The target was a Cyanovirin-N domain-containing protein from Petromyces alliaceus.

Target sequence: MRPVNLARAAMVTWALQFGSAVAAERTNWKVEVFLDDLCEQSTGVWIDNHKSGCERLDSLPDIRSIKATGDDLNARCGWNVFACENTECQKGWELQKDICLRVGVGDLKDAIKSYIVVETPCV

Starting binder sequence: MRVVMRQVLNVDGEQREPRLDVPLPPDASEAEIEAAVELLRAYVRRVLERARAEARGPVETPYRIYLE

This is the structural model for those sequences.
Amino acid sequence: MRPVNLARAAMVTWALQFGSAVAAERTNWKVEVFLDDLCEQSTGVWIDNHKSGCERLDSLPDIRSIKATGDDLNARCGWNVFACENTECQKGWELQKDICLRVGVGDLKDAIKSYIVVETPCV
Amino acid sequence: MRVVMRQVLNVDGEQREPRLDVPLPPDASEAEIEAAVELLRAYVRRVLERARAEARGPVETPYRIYLE
């Protein structure tokens, strides 16, 4: 006997809504690129709620700094962003949330040629 | 002044809303505006290509490019 139709419908409905809410949804990330060293002269702004592919920046003038923002940057079940001197997103420099990364810091000697946004693990 | 692209994709039931803004000076030439538009069109194409490679079904994606 199943009272069972109402209880099961409520449980399924609640579980589906709860399951959707529990499915880790990451908030928007934003990547901004700049012509100056101080993250002031913006020349491109990307915003999305999905991982990117490798985004080439070589159609823009030489990019000298880059910044990533978003509540879920560098967090579990969130995003990491890498900036690269090549167009292939290889050997990238990890961006820290809200911090301007410029050419001349560390191994980053030339213009920024690509970026990639990847998911961080939820577990 | 900005040239803005906003796009909405539905990929296997998941909605995505990529956006790209290209800031320009207020006195940007028509050539500079056209270059920004072409950059935005190329981005729309890349986003679509990636989404279609992931999708099991068709991907439909309205988008707008406009000045702000």

All structures and changes in binding described here were computed, not measured.

## Mutant 1: p.Asp21Leu

Asp21, in the binder's third strand, lay against target Val45 and paired with it through backbone hydrogen bonding. Predicted binding strength for p.Asp21Leu was far lower than for the baseline, the starting design. No reliable bound arrangement emerged. Leucine can make the same backbone bond and ordinarily suits a valine neighbour, so local chemistry did not explain the loss.

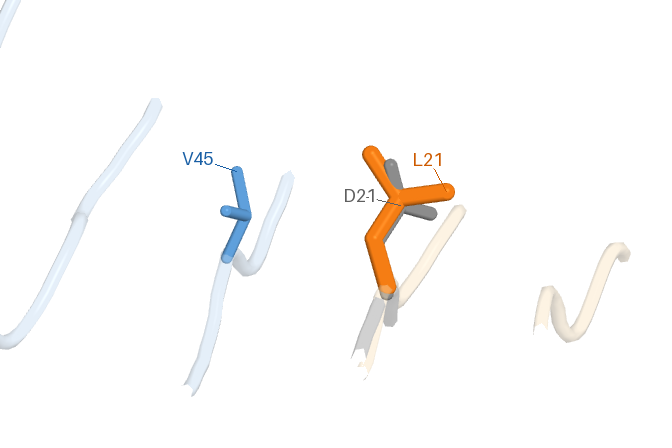
The p.Asp21Leu mutant is laid onto the baseline pose near target Val45, with the old side chain gray, the new one orange and target residues blue. Each close-up shows one of several predicted models, with close polar atoms joined by dashes; the description keeps to bonds found in a majority of the models.

## Mutant 2: p.Pro18Leu/p.Tyr43Glu

Binder Pro18, in a loop, rested on target Asp48, while Tyr43, in the first helix, leaned on target Trp46 and Glu55. With p.Pro18Leu/p.Tyr43Glu, engagement of the target was expected to be severely impaired. The binder could not be placed with confidence. Trading an aromatic ring for a negative charge near Glu55 may have been costly, as may loosening the loop.

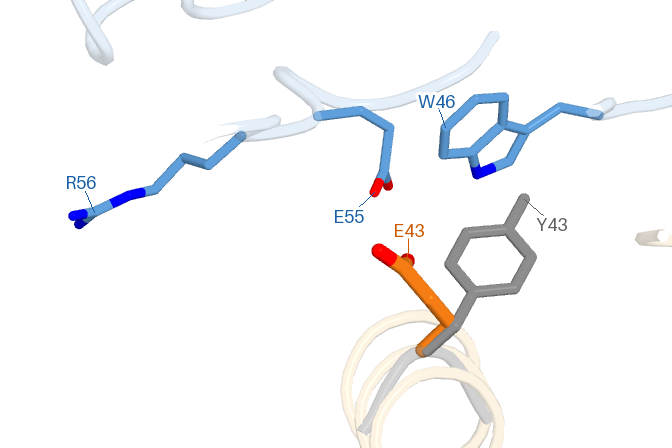
The p.Tyr43Glu substitution is overlaid on the baseline pose beside target Trp46, Glu55 and Arg56.

## Mutant 3: p.Asp21Glu

This substitution lengthened the binder's acidic side chain against target Val45. In terms of predicted binding, p.Asp21Glu was a large step backward from the baseline. Its position on the target was uncertain. Keeping the charge was evidently not enough, and the original contacts did not reveal why.

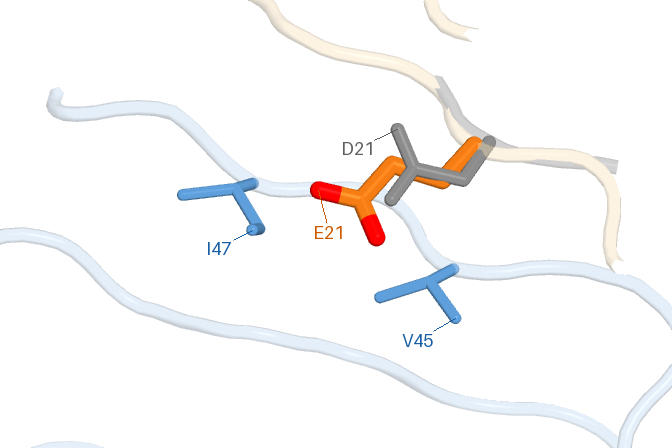
The p.Asp21Glu substitution is shown with target Val45 and Ile47.

## Mutant 4: p.Arg16Lys/p.Asp21Ile

Arg16, in the binder's second strand, lay against target His50 and hydrogen-bonded to it, while Asp21 paired with target Val45. The p.Arg16Lys/p.Asp21Ile pair rendered the binder much less potent in the prediction. No dependable complex was obtained. Lysine keeps arginine's charge but lacks its flat guanidinium group, which may have mattered beside a histidine ring, although either substitution could have been responsible.

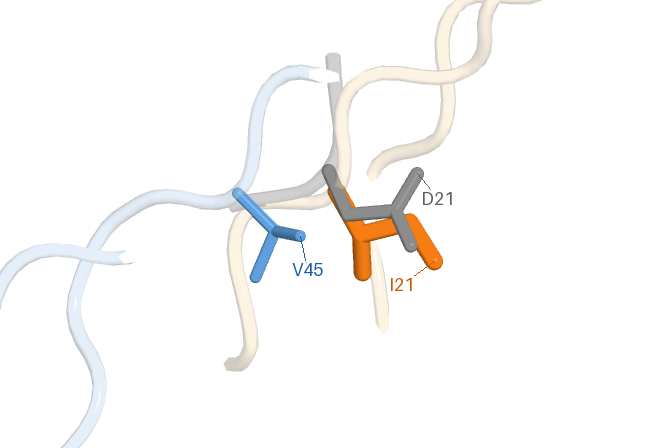
The p.Asp21Ile substitution is overlaid on the baseline pose beside target Val45.

## Mutant 5: p.Leu39Ala/p.Arg50Ile

On the binder's helix, Leu39 touched target Leu60. Arg50 lay against target Gly53, hydrogen-bonded to the backbone of Cys54 and formed a salt bridge with Glu55. Computed binding strength for p.Leu39Ala/p.Arg50Ile fell far below the baseline. The docking was unresolved. Alanine offers less nonpolar surface and isoleucine cannot make arginine's polar bonds, so both plausibly contributed.

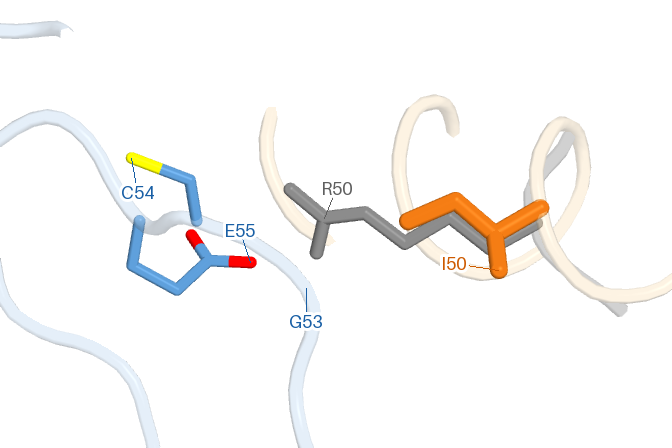
The p.Arg50Ile substitution is overlaid on the baseline pose beside target Gly53, Cys54 and Glu55.

## Mutant 6: p.Asp21Ile

Here isoleucine alone replaced the binder aspartate that paired with target Val45. With p.Asp21Ile, engagement was expected to be greatly impaired. Again no convincing pose emerged. This substitution could therefore account for the result of mutant 4, leaving the effect of Lys16 unknown. Isoleucine generally favors strands, so the cause was unclear.

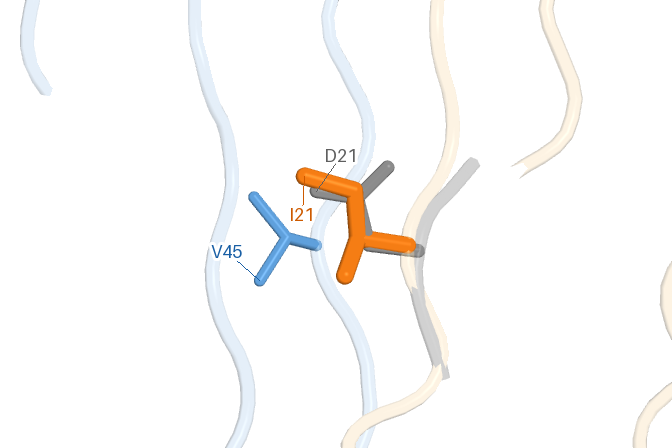
The lone p.Asp21Ile substitution is overlaid on the baseline pose near target Val45.

## Mutant 7: p.Glu14Asp/p.Arg16Gln

In the binder's second strand, Glu14 had no consistent target contact, whereas Arg16 engaged target His50. For predicted binding, p.Glu14Asp/p.Arg16Gln was a major setback relative to the baseline. The binder found no well-defined position. The shorter, neutral glutamine may have served His50 poorly, but aspartate could also have weakened the strand.

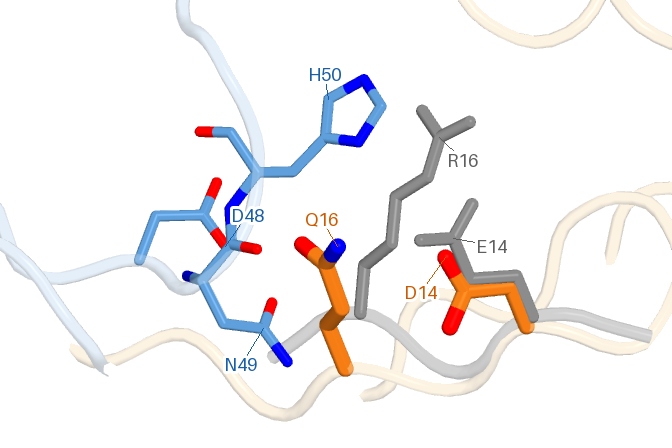
The p.Glu14Asp/p.Arg16Gln mutant is overlaid on the baseline pose near target Asp48, Asn49 and His50.

## Mutant 8: p.Leu40Ala/p.Val47Asn

Leu40 and Val47 belonged to the binder's helix, and neither touched the target consistently. The p.Leu40Ala/p.Val47Asn pair made the binder more potent in the prediction, and this mutant became the baseline.

Ala40 remained out of contact, and Asn47 only grazed target Glu55. The pose shifted, and binder Glu54 lost its hydrogen bond to target His50. These contacts hardly explained the gain. Removing nonpolar bulk may have let the helix settle differently, but neither substitution could be credited separately.

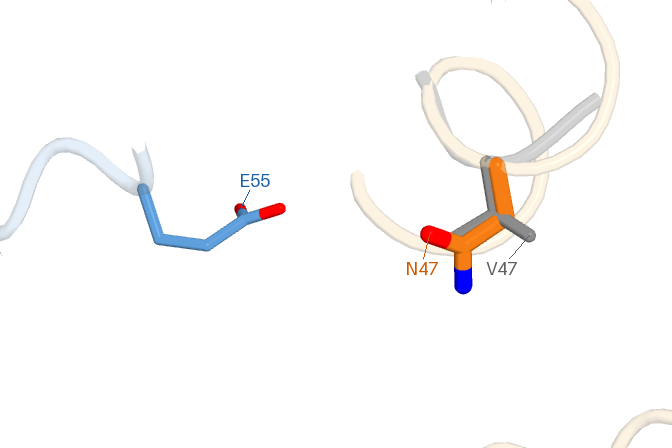
The p.Val47Asn substitution is shown near target Glu55, with the previous binder laid onto the new pose.

## Mutant 9: p.Leu20Gly/p.Arg41Trp

Leu20, in the binder's third strand, rested against target Trp46, while the helical Arg41 had no lasting target contact. Modelled binding strength for p.Leu20Gly/p.Arg41Trp was much lower than for the new baseline. No trustworthy pose was found. Glycine probably removed nonpolar cover from Trp46 and loosened the strand, though the bulky new tryptophan may also have interfered.

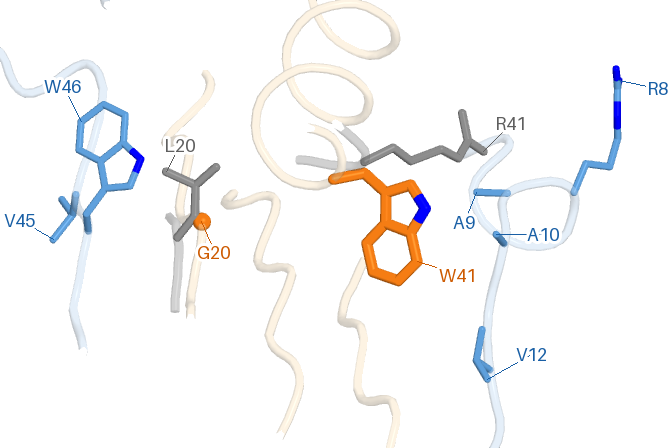
The p.Leu20Gly/p.Arg41Trp mutant is overlaid on the baseline pose, with target residues including Arg8, Val12, Val45 and Trp46.

## Mutant 10: p.Asp21Leu

Binder Asp21 still paired with and lay against target Val45, now in a design carrying Ala40 and Asn47. With p.Asp21Leu, engagement was expected to be enhanced, and the substitution joined the baseline.

Leu21 kept both the backbone bond and the contact with Val45, and the pose shifted again. A nonpolar side chain suits valine, but that could not be the whole explanation, because leucine and isoleucine had both fared badly in the starting design. The helix substitutions may have created an arrangement that could accommodate leucine.

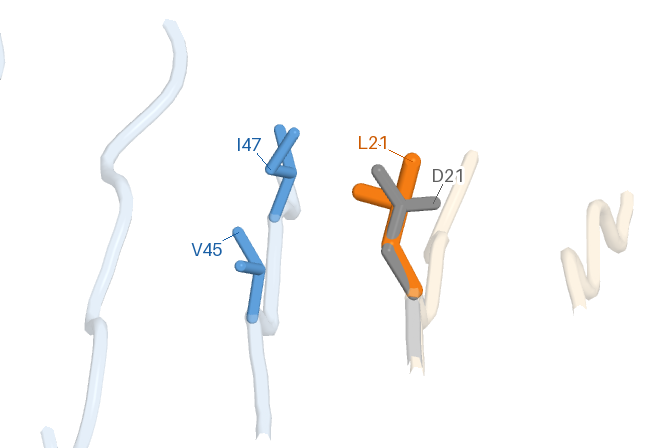
The p.Asp21Leu substitution is shown with target Val45 and Ile47.

## Mutant 11: p.Pro18Ile/p.Arg50Trp

Binder Pro18 touched target Asp48, and Arg50 engaged target Gly53, Cys54 and Glu55. In terms of computed binding, p.Pro18Ile/p.Arg50Trp was a long step backward. The complex could not be modelled reliably. Like isoleucine before it at position 50, tryptophan could not supply a salt bridge, although losing the proline may have been equally important.

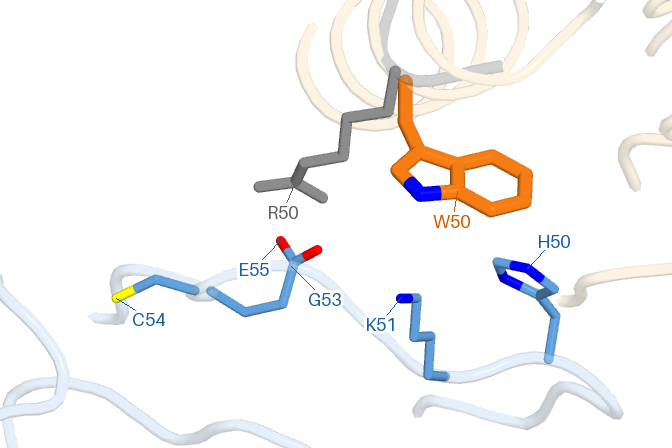
The p.Arg50Trp substitution is overlaid on the baseline pose near target His50, Lys51, Gly53, Cys54 and Glu55.

## Mutant 12: p.Arg16Gln/p.Leu20Val

Binder Arg16 bonded to target His50, and Leu20 lay on target Trp46. The p.Arg16Gln/p.Leu20Val pair left the binder far less potent in the prediction. Its placement was uncertain. Both replacements were shorter and may have fallen short of their aromatic partners, but their effects could not be separated.

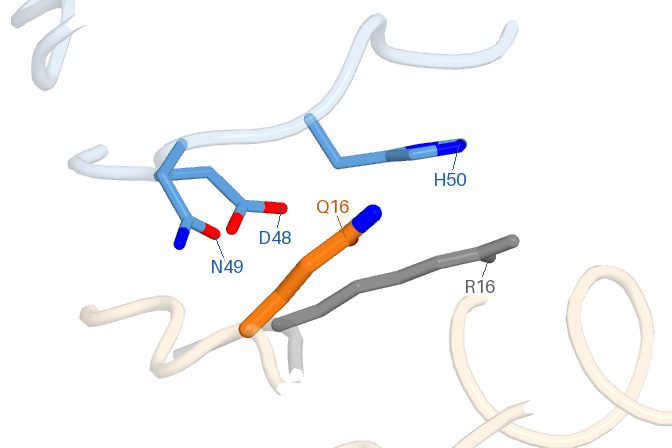
The p.Arg16Gln substitution is overlaid on the baseline pose beside target Asp48, Asn49 and His50.

## Mutant 13: p.Thr61Asn

Thr61 sat in a binder loop with no regular target contact. Predicted binding strength for p.Thr61Asn was far below that of the baseline. Asn61 made no regular contact either, so the interface offered no explanation. An indirect effect on the binder's fold was possible.

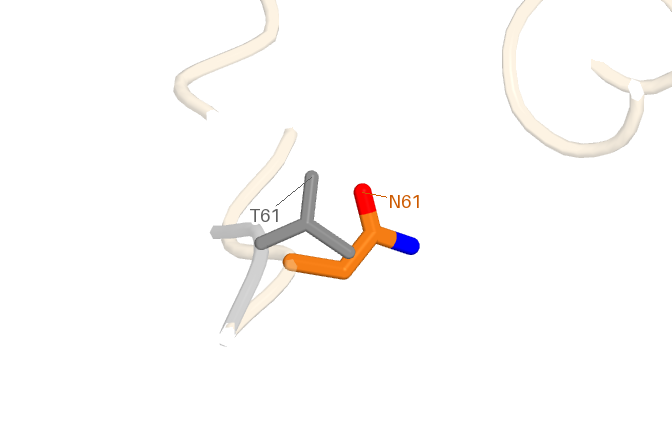
The p.Thr61Asn substitution is shown with no target residue close enough to be drawn.

## Mutant 14: p.Leu39Phe

Leu39, on the binder's helix, nestled against target Leu60. With p.Leu39Phe, engagement was expected to be roughly preserved, and the baseline kept leucine. Phe39 retained the Leu60 contact and also reached target Trp46. This nonpolar patch apparently had room for a ring, but the added contact brought no clear benefit.

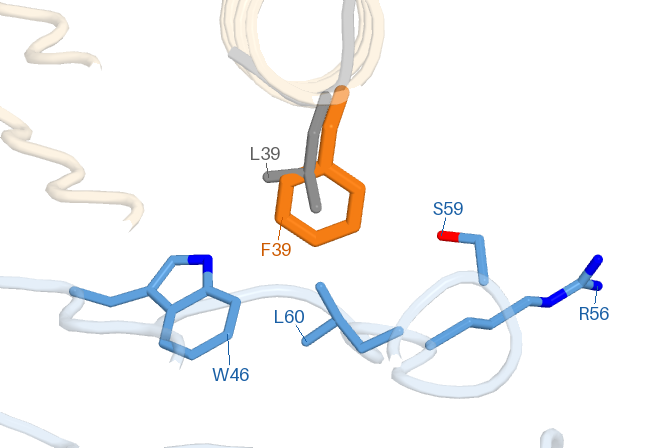
The p.Leu39Phe substitution is shown with target Trp46, Arg56, Ser59 and Leu60.

## Mutant 15: p.Arg16Glu/p.Tyr43Ile

Binder Arg16 engaged target His50, while Tyr43 lay across target Trp46 and Glu55. For modelled binding, p.Arg16Glu/p.Tyr43Ile was a substantial loss relative to the baseline. No credible bound arrangement emerged. Reversing the charge near target Asp48 may have been unfavorable, and isoleucine lacked tyrosine's broad ring. Either could have caused the decline.

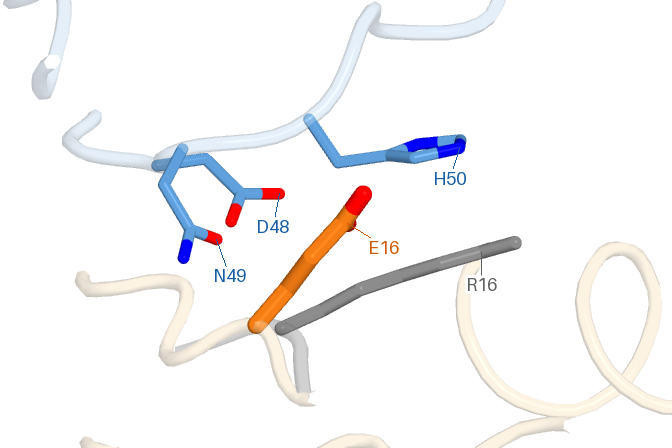
The p.Arg16Glu substitution is overlaid on the baseline pose beside target Asp48, Asn49 and His50.

## Mutant 16: p.Pro18Arg

Pro18 lay against target Asp48, just before the binder's third strand. The p.Pro18Arg substitution rendered the binder much less potent in the prediction.

Yet Arg18 kept the Asp48 contact, added a salt bridge to it, and hydrogen-bonded to target His50 and the backbone of Lys51. The contacts therefore did not explain the loss. Proline's rigid ring may have shaped the loop for strand pairing, an inference consistent with the poor results of the mutants carrying Leu18 or Ile18.

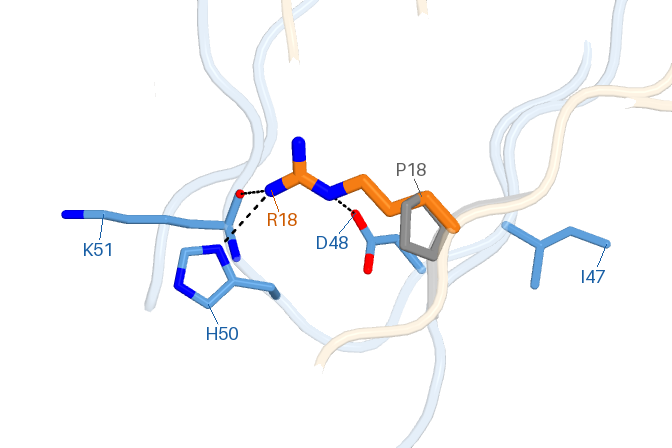
The p.Pro18Arg substitution is shown with target Ile47, Asp48, His50 and Lys51.

## Mutant 17: p.Arg19Lys/p.Val22Ala

In the binder's third strand, Arg19 lay against target Ile47 and paired with its backbone, while Val22 brushed target Thr43. Computed binding strength for p.Arg19Lys/p.Val22Ala was far lower than for the baseline. Lys19 and Ala22 kept the same contacts, leaving the drop unexplained. Alanine favors strands less than valine does, but lysine could not be excluded as the cause.

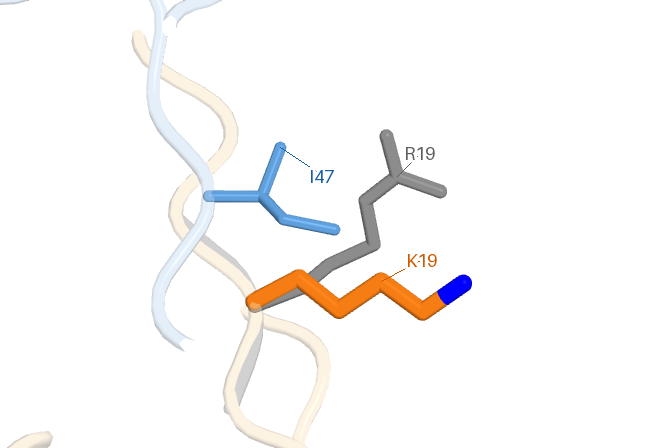
The p.Arg19Lys substitution is shown beside target Ile47, with the previous binder laid onto the new pose.

## Mutant 18: p.Gln15His/p.Glu17Met

Binder Gln15, in the second strand, and Glu17, in the following loop, each made a backbone hydrogen bond with target Asn49. With p.Gln15His/p.Glu17Met, engagement was expected to be enhanced, and this mutant became the baseline.

His15 and Met17 kept those bonds, and Met17 gained a backbone hydrogen bond with target Asp48. Removing a negative charge near that aspartate may have let the loop approach more closely, although the contribution of histidine was not isolated.

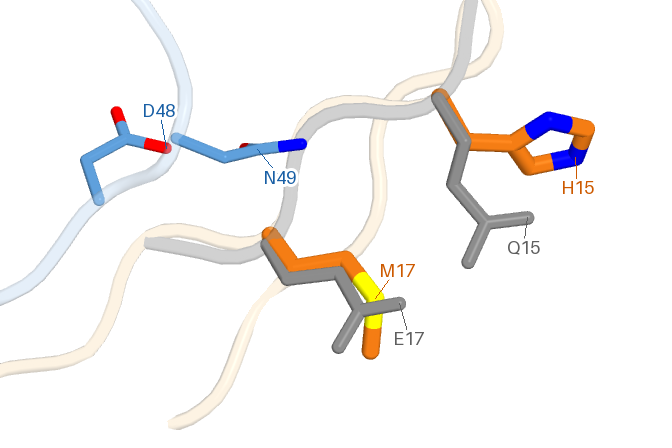
The p.Gln15His/p.Glu17Met substitutions are shown with target Asp48 and Asn49.

## The resulting design

The best design was p.Gln15His/p.Glu17Met/p.Asp21Leu/p.Leu40Ala/p.Val47Asn. It was predicted to bind far better than the starting binder, through a confidently modelled interface.

Final binder sequence: MRVVMRQVLNVDGEHRMPRLLVPLPPDASEAEIEAAVELARAYVRRNLERARAEARGPVETPYRIYLE

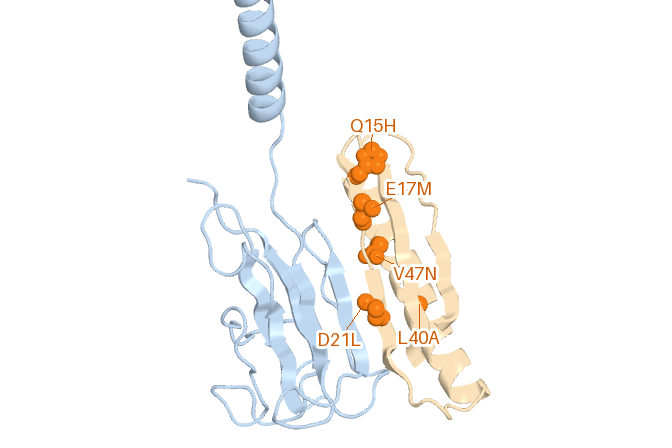
The final complex is shown with the target pale blue, the binder pale orange and the side chains that differ from the start as orange spheres.

## What the predictions favored

The predictions favored a binder strand paired with the target's, through the backbones of Arg19 and Leu21 against target Ile47 and Val45. Alongside, binder Leu20 covered target Trp46, and Pro23 met target Ser42 and Thr43. Leucine was favored at binder position 21 only once Ala40 and Asn47 were present.

Around target Asp48, Asn49 and His50, the preferred binder had a rigid Pro18, a long, basic Arg16, and backbone hydrogen bonds from His15 and the uncharged Met17. Its helix offered a large nonpolar residue at position 39 for target Leu60, aromatic Tyr43 for target Trp46, and positively charged Arg46 and Arg50 for target Glu55. Support for Arg16, Leu20, Tyr43 and Arg50 came only from double substitutions, and Arg46 was never varied.

The predictions argued against replacing Pro18, shrinking Leu20, or removing the tyrosine and arginines from these contact sites. They also cautioned against assuming that added contacts would help, or that conservative substitutions and those away from the interface, such as p.Thr61Asn, would be harmless.